# Fitting a nanobody to a polar surface

The site on Lactobacillus 6-carboxy-5,6,7,8-tetrahydropterin synthase poses a familiar chemical problem. Its helix, strands and loops are rich in charged and polar side chains that water already satisfies, so a binder must replace the hydrogen bonds it displaces.

Target sequence: MTKYHTYIFTTYLNASHAIRWIKGTGQAHPHTYEIRYSFHLNKDKLIQFNEIEEAIEKILKPFNNQFLNEVKPFDKTNPTLENLTNFLCDSFSEELEKANCSLDEISVSESPMRTYKITLN

Starting nanobody: QLQLVESGGGLVQAGGSLRLSCTASGRTDAMGWFRQGPGKEREFVALISRKGEYTYYADSVKGRFTISRDNAKNTLYLQMNSLKSEDTAVYYCAAAKRFTRSAERYLYWGKGTRVTVSS

Folding the sequences together gives this model.
Amino acid sequence: MTKYHTYIFTTYLNASHAIRWIKGTGQAHPHTYEIRYSFHLNKDKLIQFNEIEEAIEKILKPFNNQFLNEVKPFDKTNPTLENLTNFLCDSFSEELEKANCSLDEISVSESPMRTYKITLN
Amino acid sequence: QLQLVESGGGLVQAGGSLRLSCTASGRTDAMGWFRQGPGKEREFVALISRKGEYTYYADSVKGRFTISRDNAKNTLYLQMNSLKSEDTAVYYCAAAKRFTRSAERYLYWGKGTRVTVSS
Repeated sequence: MTKYHTYIFTTYLNASHAIRWIKGTGQAHPHTYEIRYSFHLNKDKLIQFNEIEEAIEKILKPFNNQFLNEVKPFDKTNPTLENLTNFLCDSFSEELEKANCSLDEISVSESPMRTYKITLN
Repeated sequence: QLQLVESGGGLVQAGGSLRLSCTASGRTDAMGWFRQGPGKEREFVALISRKGEYTYYADSVKGRFTISRDNAKNTLYLQMNSLKSEDTAVYYCAAAKRFTRSAERYLYWGKGTRVTVSS
């Protein structure tokens, strides 16, 4: 029997957004996004988890306490829950690979009632 | 039980190109190529996600090799360009449930196809 080890980290992003519709941009809504991401190590090496967390926070910093509609890529891409989650999936995966880890899954909650999840398979 | 069969290996001159194929007997999730050179440990080469939207390459092959897949044919490809003698190895196709470079997470393996790069 083989054990597979997965780490689950949680971080948060405070930001506001307004969804663009055919008739115009809607009202700005603030959220505290809960971001959960799971990953595994690709080798039996010690990993400093604070370095992973710092790299992840560097990705989030340009968005934190900002109006997403004014921050790339959401100045052109609608800042929906789904599009935000997809952007974070790509960004987190890239950073985790640099740290010799692979992303398993990411979920982003815009409220306790709504979560969007991407599983990498 | 899932079966993987590699093909396309052979002898090629340095600087040349070769395309490897791997046919799976059924649907697969993440897939990868590994290789084992003479007297060396098996090493990761490239991997691709189930839908092909994510790929990752070992530094030694980045820019020269391209992984791709055709899910309608259950087939994985490795296009190898600008081949070097260091690329001489048995190349293995493998399948995993999740996007990973960790060989131990690959549950299904082909028997390999030999690639020899002559100078």

Nothing here is measured: both structures and outcomes are computed predictions. Every change is in the binder, and each design is compared with the baseline, the best so far. Numbering runs sequentially along each chain rather than following an antibody scheme.

## CDR2 and the target helix

Q: In the CDR2 region, Tyr54 hydrogen-bonds to target Asp90 and rests on Leu120, while Tyr56 lies against target Glu97. Would p.Tyr54Lys with p.Tyr56Arg give a better binder?

A: No, a far worse one is predicted, with no reliable placement. Losing the rings may cost more than positive charge gains near this acidic helix.

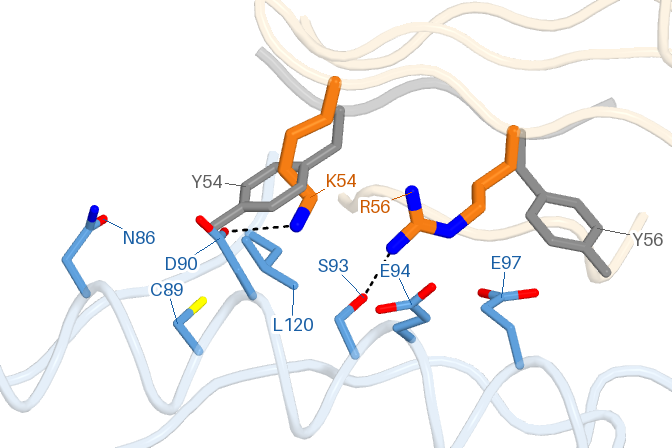
Changes p.Tyr54Lys and p.Tyr56Arg near target Asp90 and Glu97, with old side chains gray, new ones orange and target residues blue. Dashes in these pictures mark polar contacts in a single prediction; the description keeps to bonds found in a majority of the models.

## CDR3 and the target's strands and loops

Q: In CDR3, Lys97 grazes target Asn121, while Arg101 salt-bridges target Glu97 and hydrogen-bonds to target Asn42 and Asn100. Does p.Lys97Gly with p.Arg101Ile raise binding?

A: It doesn't; predicted binding drops sharply, and the fit is unresolved. Isoleucine cannot form the salt bridge, and glycine may loosen the loop.

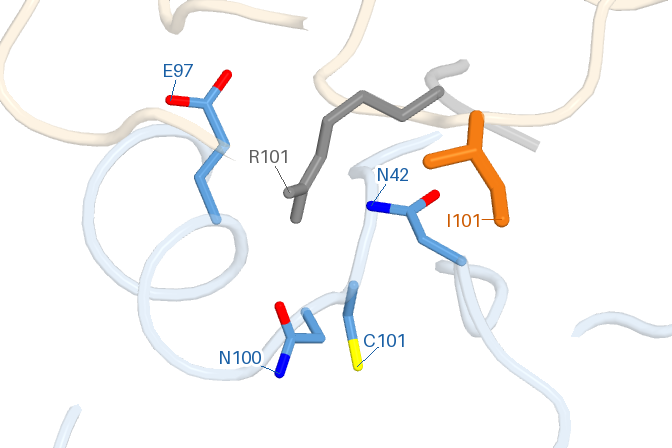
Change p.Arg101Ile beside target Asn42 and Glu97.

Q: Consider p.Lys97Gln with p.Arg98Tyr, where the lysine skims target Asn121 and the arginine leans on target Thr119. Does this raise, lower or preserve binding?

A: It greatly lowers predicted binding. No dependable complex emerges, perhaps because two positive charges disappear near an acidic surface.

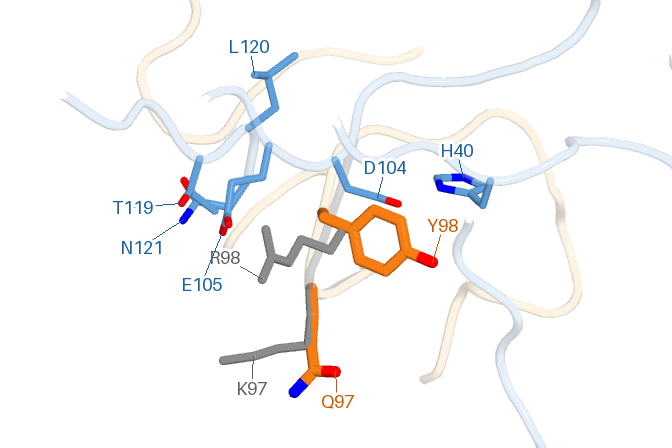
Changes p.Arg98Tyr and p.Lys97Gln on the baseline pose, near target Thr119 and Asn121.

Q: CDR2's Ser49 brushes target Asn121, and Arg101 pairs with target Glu97. Which way, if any, would p.Ser49Asn with p.Arg101Phe move binding?

A: Steeply downward in the prediction, with placement uncertain. A ring supplies bulk but probably cannot replace arginine's polar bonds.

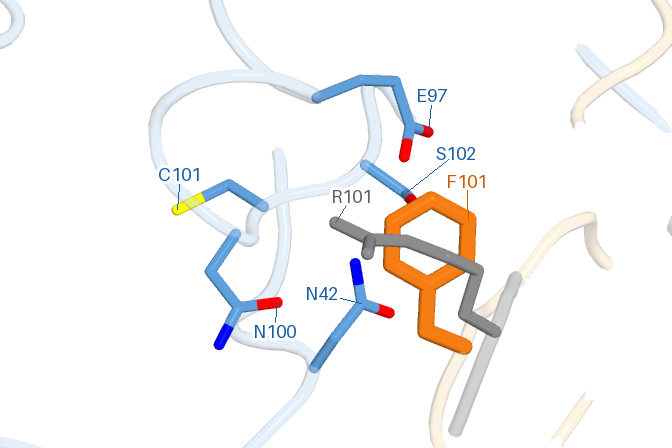
Change p.Arg101Phe on the baseline pose, near target Asn42 and Glu97.

Q: Arg105 lies against target Tyr4 and His40 and bonds to the His5 backbone, while Arg101 holds target Glu97. How does predicted affinity respond to p.Arg101Ile with p.Arg105Asp?

A: It falls a long way, leaving no trustworthy structure. Losing both arginines' bonds is a plausible cause.

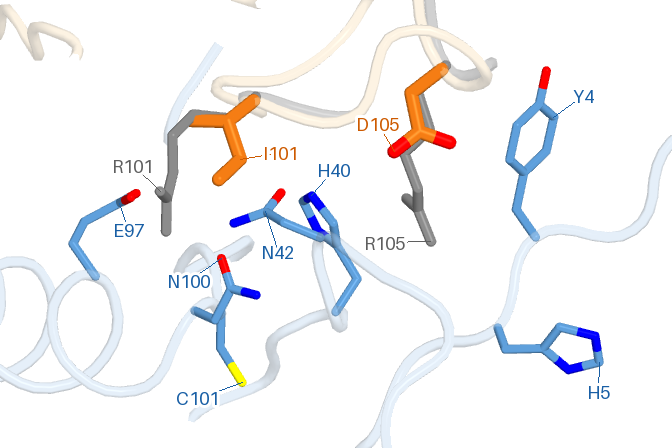
Changes p.Arg101Ile and p.Arg105Asp on the baseline pose, near target Tyr4 and Glu97.

Q: Arg98 touches target Thr119, and binder Ser102 hydrogen-bonds to target Asn42. Up, down or flat for p.Arg98Phe with p.Ser102Ala?

A: Far down, by prediction, with no settled fit. Neither new side chain offers conventional hydrogen bonds, which may matter on so polar a surface.

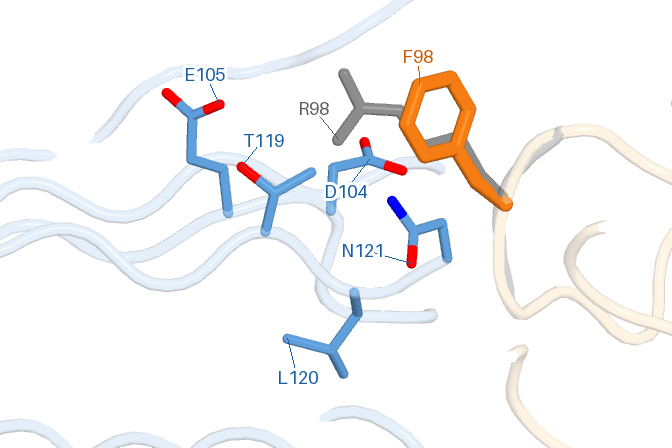
Change p.Arg98Phe on the baseline pose, near target Asp104 and Thr119.

Q: Binder Ser102 bonds to target Asn42, while Arg105 meets target Tyr4, His5 and His40. Would p.Ser102Glu with p.Arg105Asp give a better binder?

A: Yes, a far better one is predicted, and both changes enter the baseline. Glu102 touches target Asn42 and Lys43 and bonds to the latter's backbone, while Asp105 keeps only the Tyr4 contact.

Binder Arg98 leaves target Thr119 for Tyr4, His40 and a salt bridge with target Asp104. Shortening residue 105 may make room for that move, apparently outweighing contacts lost by binder Thr100 and Arg101, though neither change is isolated.

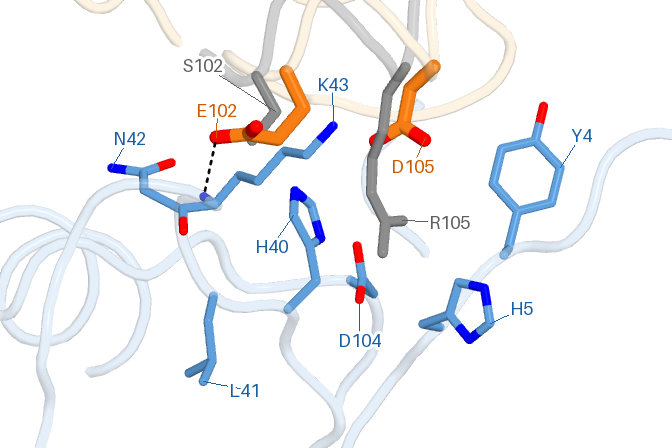
Changes p.Ser102Glu and p.Arg105Asp among target Tyr4, His40, Asn42 and Lys43.

## Around the ends of the target chain

Q: Ser49 and Lys97 lightly touch the target's last residue, Asn121, and the lysine also grazes target Tyr4. Does p.Ser49Leu with p.Lys97Gln raise binding?

A: It doesn't; computed binding is much lower and placement unreliable. Such faint contacts do not explain the loss.

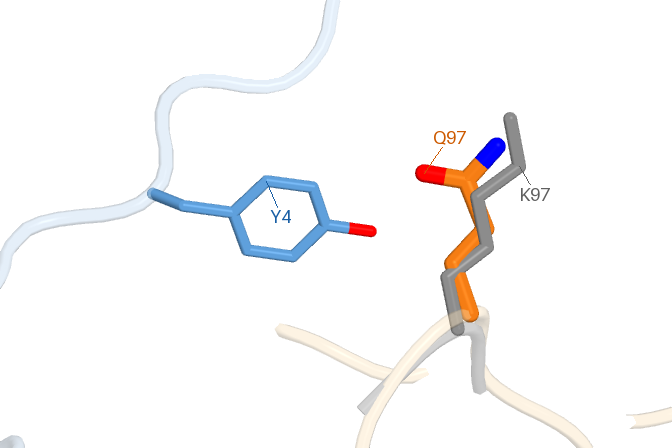
Change p.Lys97Gln on the baseline pose, beside target Tyr4.

Q: Consider p.Arg50Thr with p.Glu102Asn. CDR2's Arg50 pairs backbones with target Asn121, and Glu102 bonds to the target's Lys43 backbone. Is binding raised, lowered or preserved?

A: Roughly preserved in the prediction, so the baseline stays. Thr50 keeps the backbone pairing, and Asn102 bonds to the backbones of target Leu41 and Lys43. Binder Phe99 loses its backbone bond to target Leu120, possibly offsetting any gain.

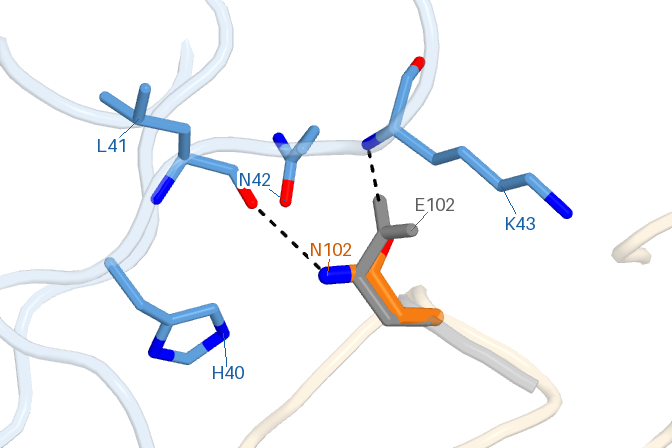
Change p.Glu102Asn beside target Leu41, Asn42 and Lys43.

## Between the helix and the Lys43 loop

Q: Ser49 skims target Asn121, while Arg101 rests on target Asn42 and salt-bridges Glu97. In what direction, if any, would p.Ser49Asn with p.Arg101Pro move binding?

A: Sharply downward, as modelled, with no clear docking. Proline removes the charge and may also distort CDR3.

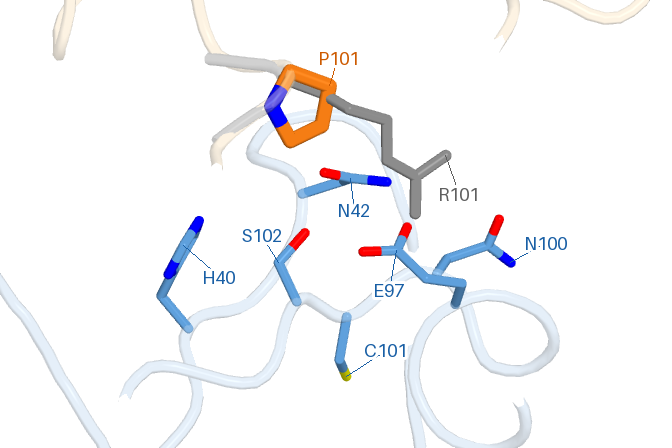
Change p.Arg101Pro on the baseline pose, near target Asn42 and Glu97.

Q: Phe99 lies against target Leu120 and pairs with its backbone, while binder Glu104 salt-bridges target Lys43. What happens to predicted affinity with p.Phe99Asn and p.Glu104Ile?

A: It falls heavily, and the geometry is uncertain. The missing ring, the missing charge or both could be responsible.

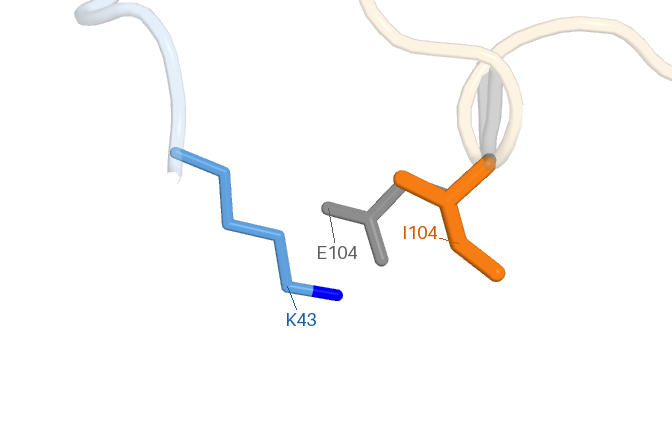
Change p.Glu104Ile on the baseline pose, beside target Lys43.

Q: Arg101 pairs with target Glu97, and Asp105 touches target Tyr4. Up, down or flat for p.Arg101Ile with p.Asp105Arg?

A: Far down in the prediction, without a credible fit. Isoleucine cannot keep the salt bridge, and the restored Arg105 may crowd binder Arg98.

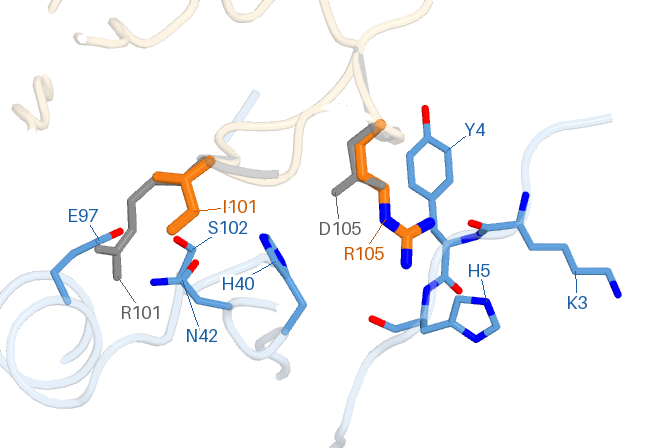
Changes p.Arg101Ile and p.Asp105Arg on the baseline pose, near target Tyr4 and Glu97.

Q: Tyr56 rests on target Glu97, and Glu102 contacts target Asn42 and Lys43. Would p.Tyr56Arg with p.Glu102Asn give a better binder?

A: Yes, a better one is predicted, and both changes carry forward. Arg56 salt-bridges target Glu97 and hydrogen-bonds to Ser93, while Asn102 bonds to the target backbone at Leu41 and Lys43. Arg98 gains a bond to target His5, although Arg50 loses its packing on target Asn121 and binder Glu104 loses its salt bridge.

Since Asn102 also appears in a neutral design, Arg56 may supply the gain. Its earlier poor showing could then reflect the accompanying loss of Tyr54.

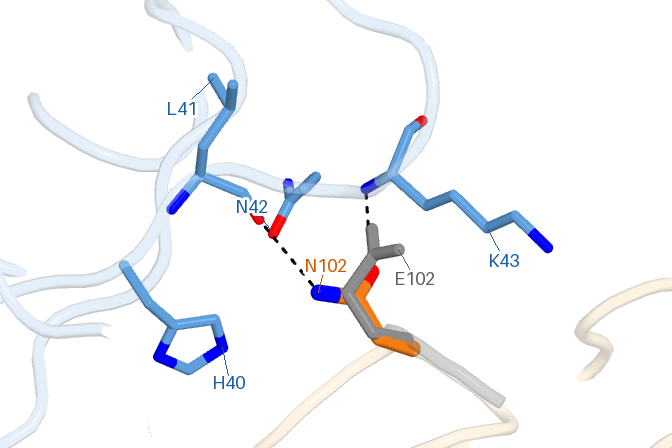
Change p.Glu102Asn against target Leu41, Asn42 and Lys43.

## The helix face and neighbouring strands

Q: Arg50 pairs backbones with target Asn121, and Tyr54 spans target Asp90 and Leu120. Does p.Arg50Ser with p.Tyr54Val raise binding?

A: It doesn't; it lowers predicted binding. Ser50 keeps the pairing and adds hydrogen bonds, but Val54 makes no lasting contact, so the lost tyrosine is the likelier cause.

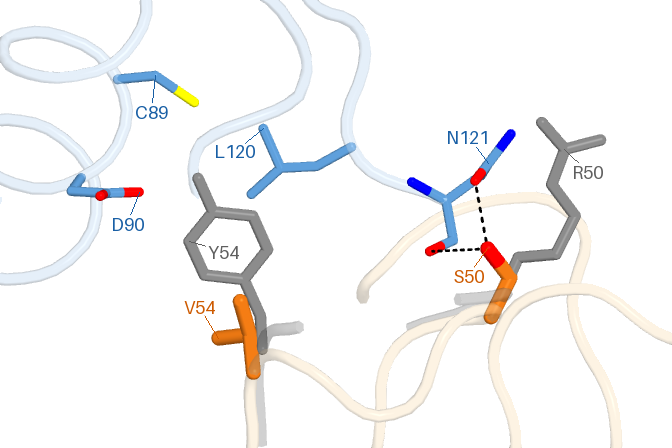
Changes p.Tyr54Val and p.Arg50Ser near target Asp90, Leu120 and Asn121.

Q: Consider p.Arg56Lys with p.Thr100Asp. Arg56 engages target Ser93 and Glu97, and Thr100 hydrogen-bonds to target His40. Does the pair raise, lower or preserve binding?

A: It lowers modelled binding drastically, leaving placement unresolved. Lysine may not span both partners, and aspartate could be repelled by the target's acidic groups.

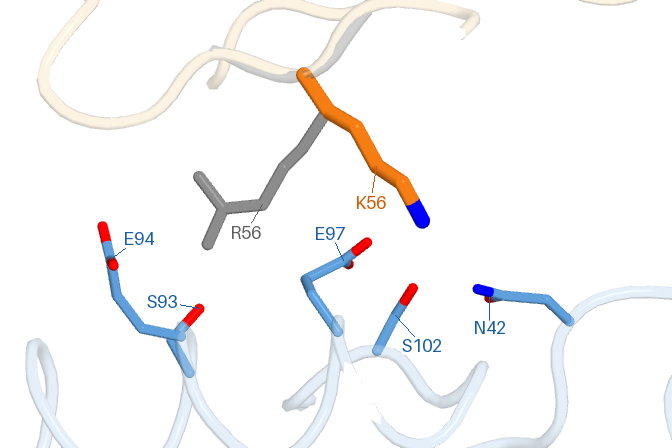
Change p.Arg56Lys on the baseline pose, near target Ser93 and Glu97.

Q: Arg56 and Arg98 salt-bridge target Glu97 and Asp104, respectively. How does predicted affinity respond to p.Arg56His with p.Arg98Asn?

A: It falls steeply, with no dependable complex. These shorter, largely neutral side chains probably sustain neither bridge.

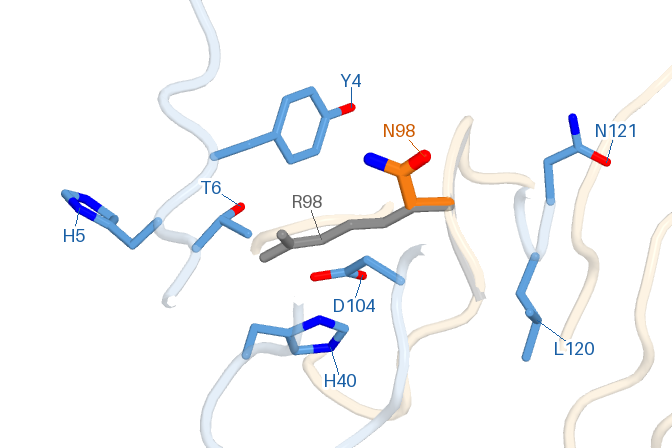
Change p.Arg98Asn on the baseline pose, near target Tyr4, His40 and Asp104.

Q: Ser49 grazes target Asn121, and Asn102 bonds to target Leu41 and Lys43. Which way, if any, would p.Ser49Asp with p.Asn102Gln move binding?

A: Downward, the prediction says. Asp49 still makes only glancing contact, while Gln102 keeps the Leu41 bond but loses Lys43. Its amide may reach too far to serve both.

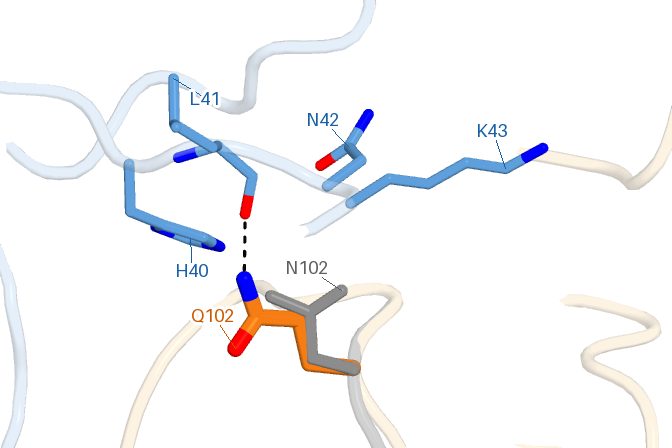
Change p.Asn102Gln beside target Leu41, Asn42 and Lys43.

Q: Ser49 brushes target Asn121, and Arg101 meets target Asn42 and Glu97. Up, down or flat for p.Ser49Ala with p.Arg101Tyr?

A: Far down, as computed. Ala49 remains marginal, and Tyr101 hydrogen-bonds to target Glu97 without pairing charges. Binder Tyr54, Arg56 and Arg98 also lose contacts, suggesting a disturbance across the interface.

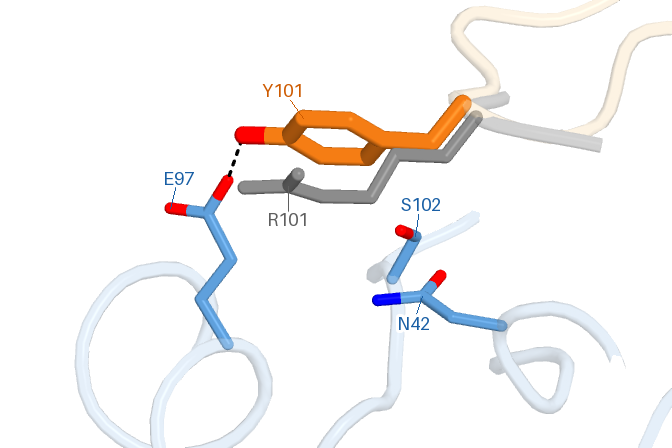
Change p.Arg101Tyr near target Asn42 and Glu97.

## The whole interface

The best design carries p.Tyr56Arg, p.Ser102Asn and p.Arg105Asp. It ranks far above the start, and its interface is confidently predicted.

Final sequence: QLQLVESGGGLVQAGGSLRLSCTASGRTDAMGWFRQGPGKEREFVALISRKGEYTRYADSVKGRFTISRDNAKNTLYLQMNSLKSEDTAVYYCAAAKRFTRNAEDYLYWGKGTRVTVSS

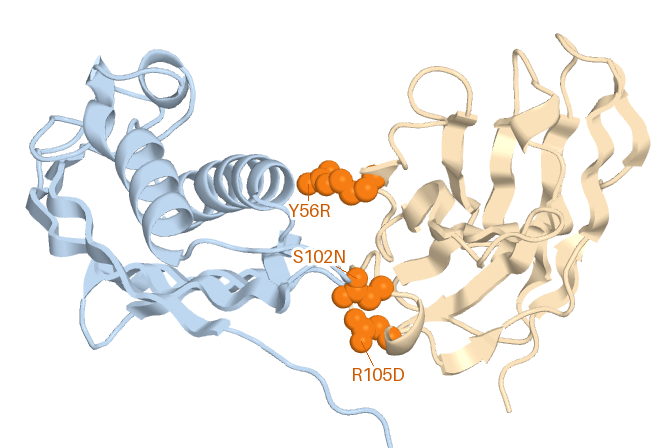
The final complex, with the target pale blue, the binder pale orange and side chains that differ from the start as orange spheres.

The predictions favor arginines facing the target's acids: binder Arg56 and Arg101 at Glu97, and binder Arg98 at Asp104. They also favor aromatic Tyr54 and Phe99 against target Leu120, with the tyrosine bonding to Asp90, and a small hydroxyl side chain, Thr100, at target His40.

At binder position 102, asparagine suits the target's Leu41 and Lys43 backbone, and glutamate is also accommodated. A short aspartate is favored at 105. Position 50 keeps its backbone bond to target Asn121 with arginine, threonine or serine.

Because the changes come in pairs, individual blame remains an inference. Still, the predictions argue against replacing Arg98 or Arg101 with uncharged residues, removing the rings at 54 and 99, or assuming that binder Ser49 and Lys97 are free to vary just because their contacts are faint.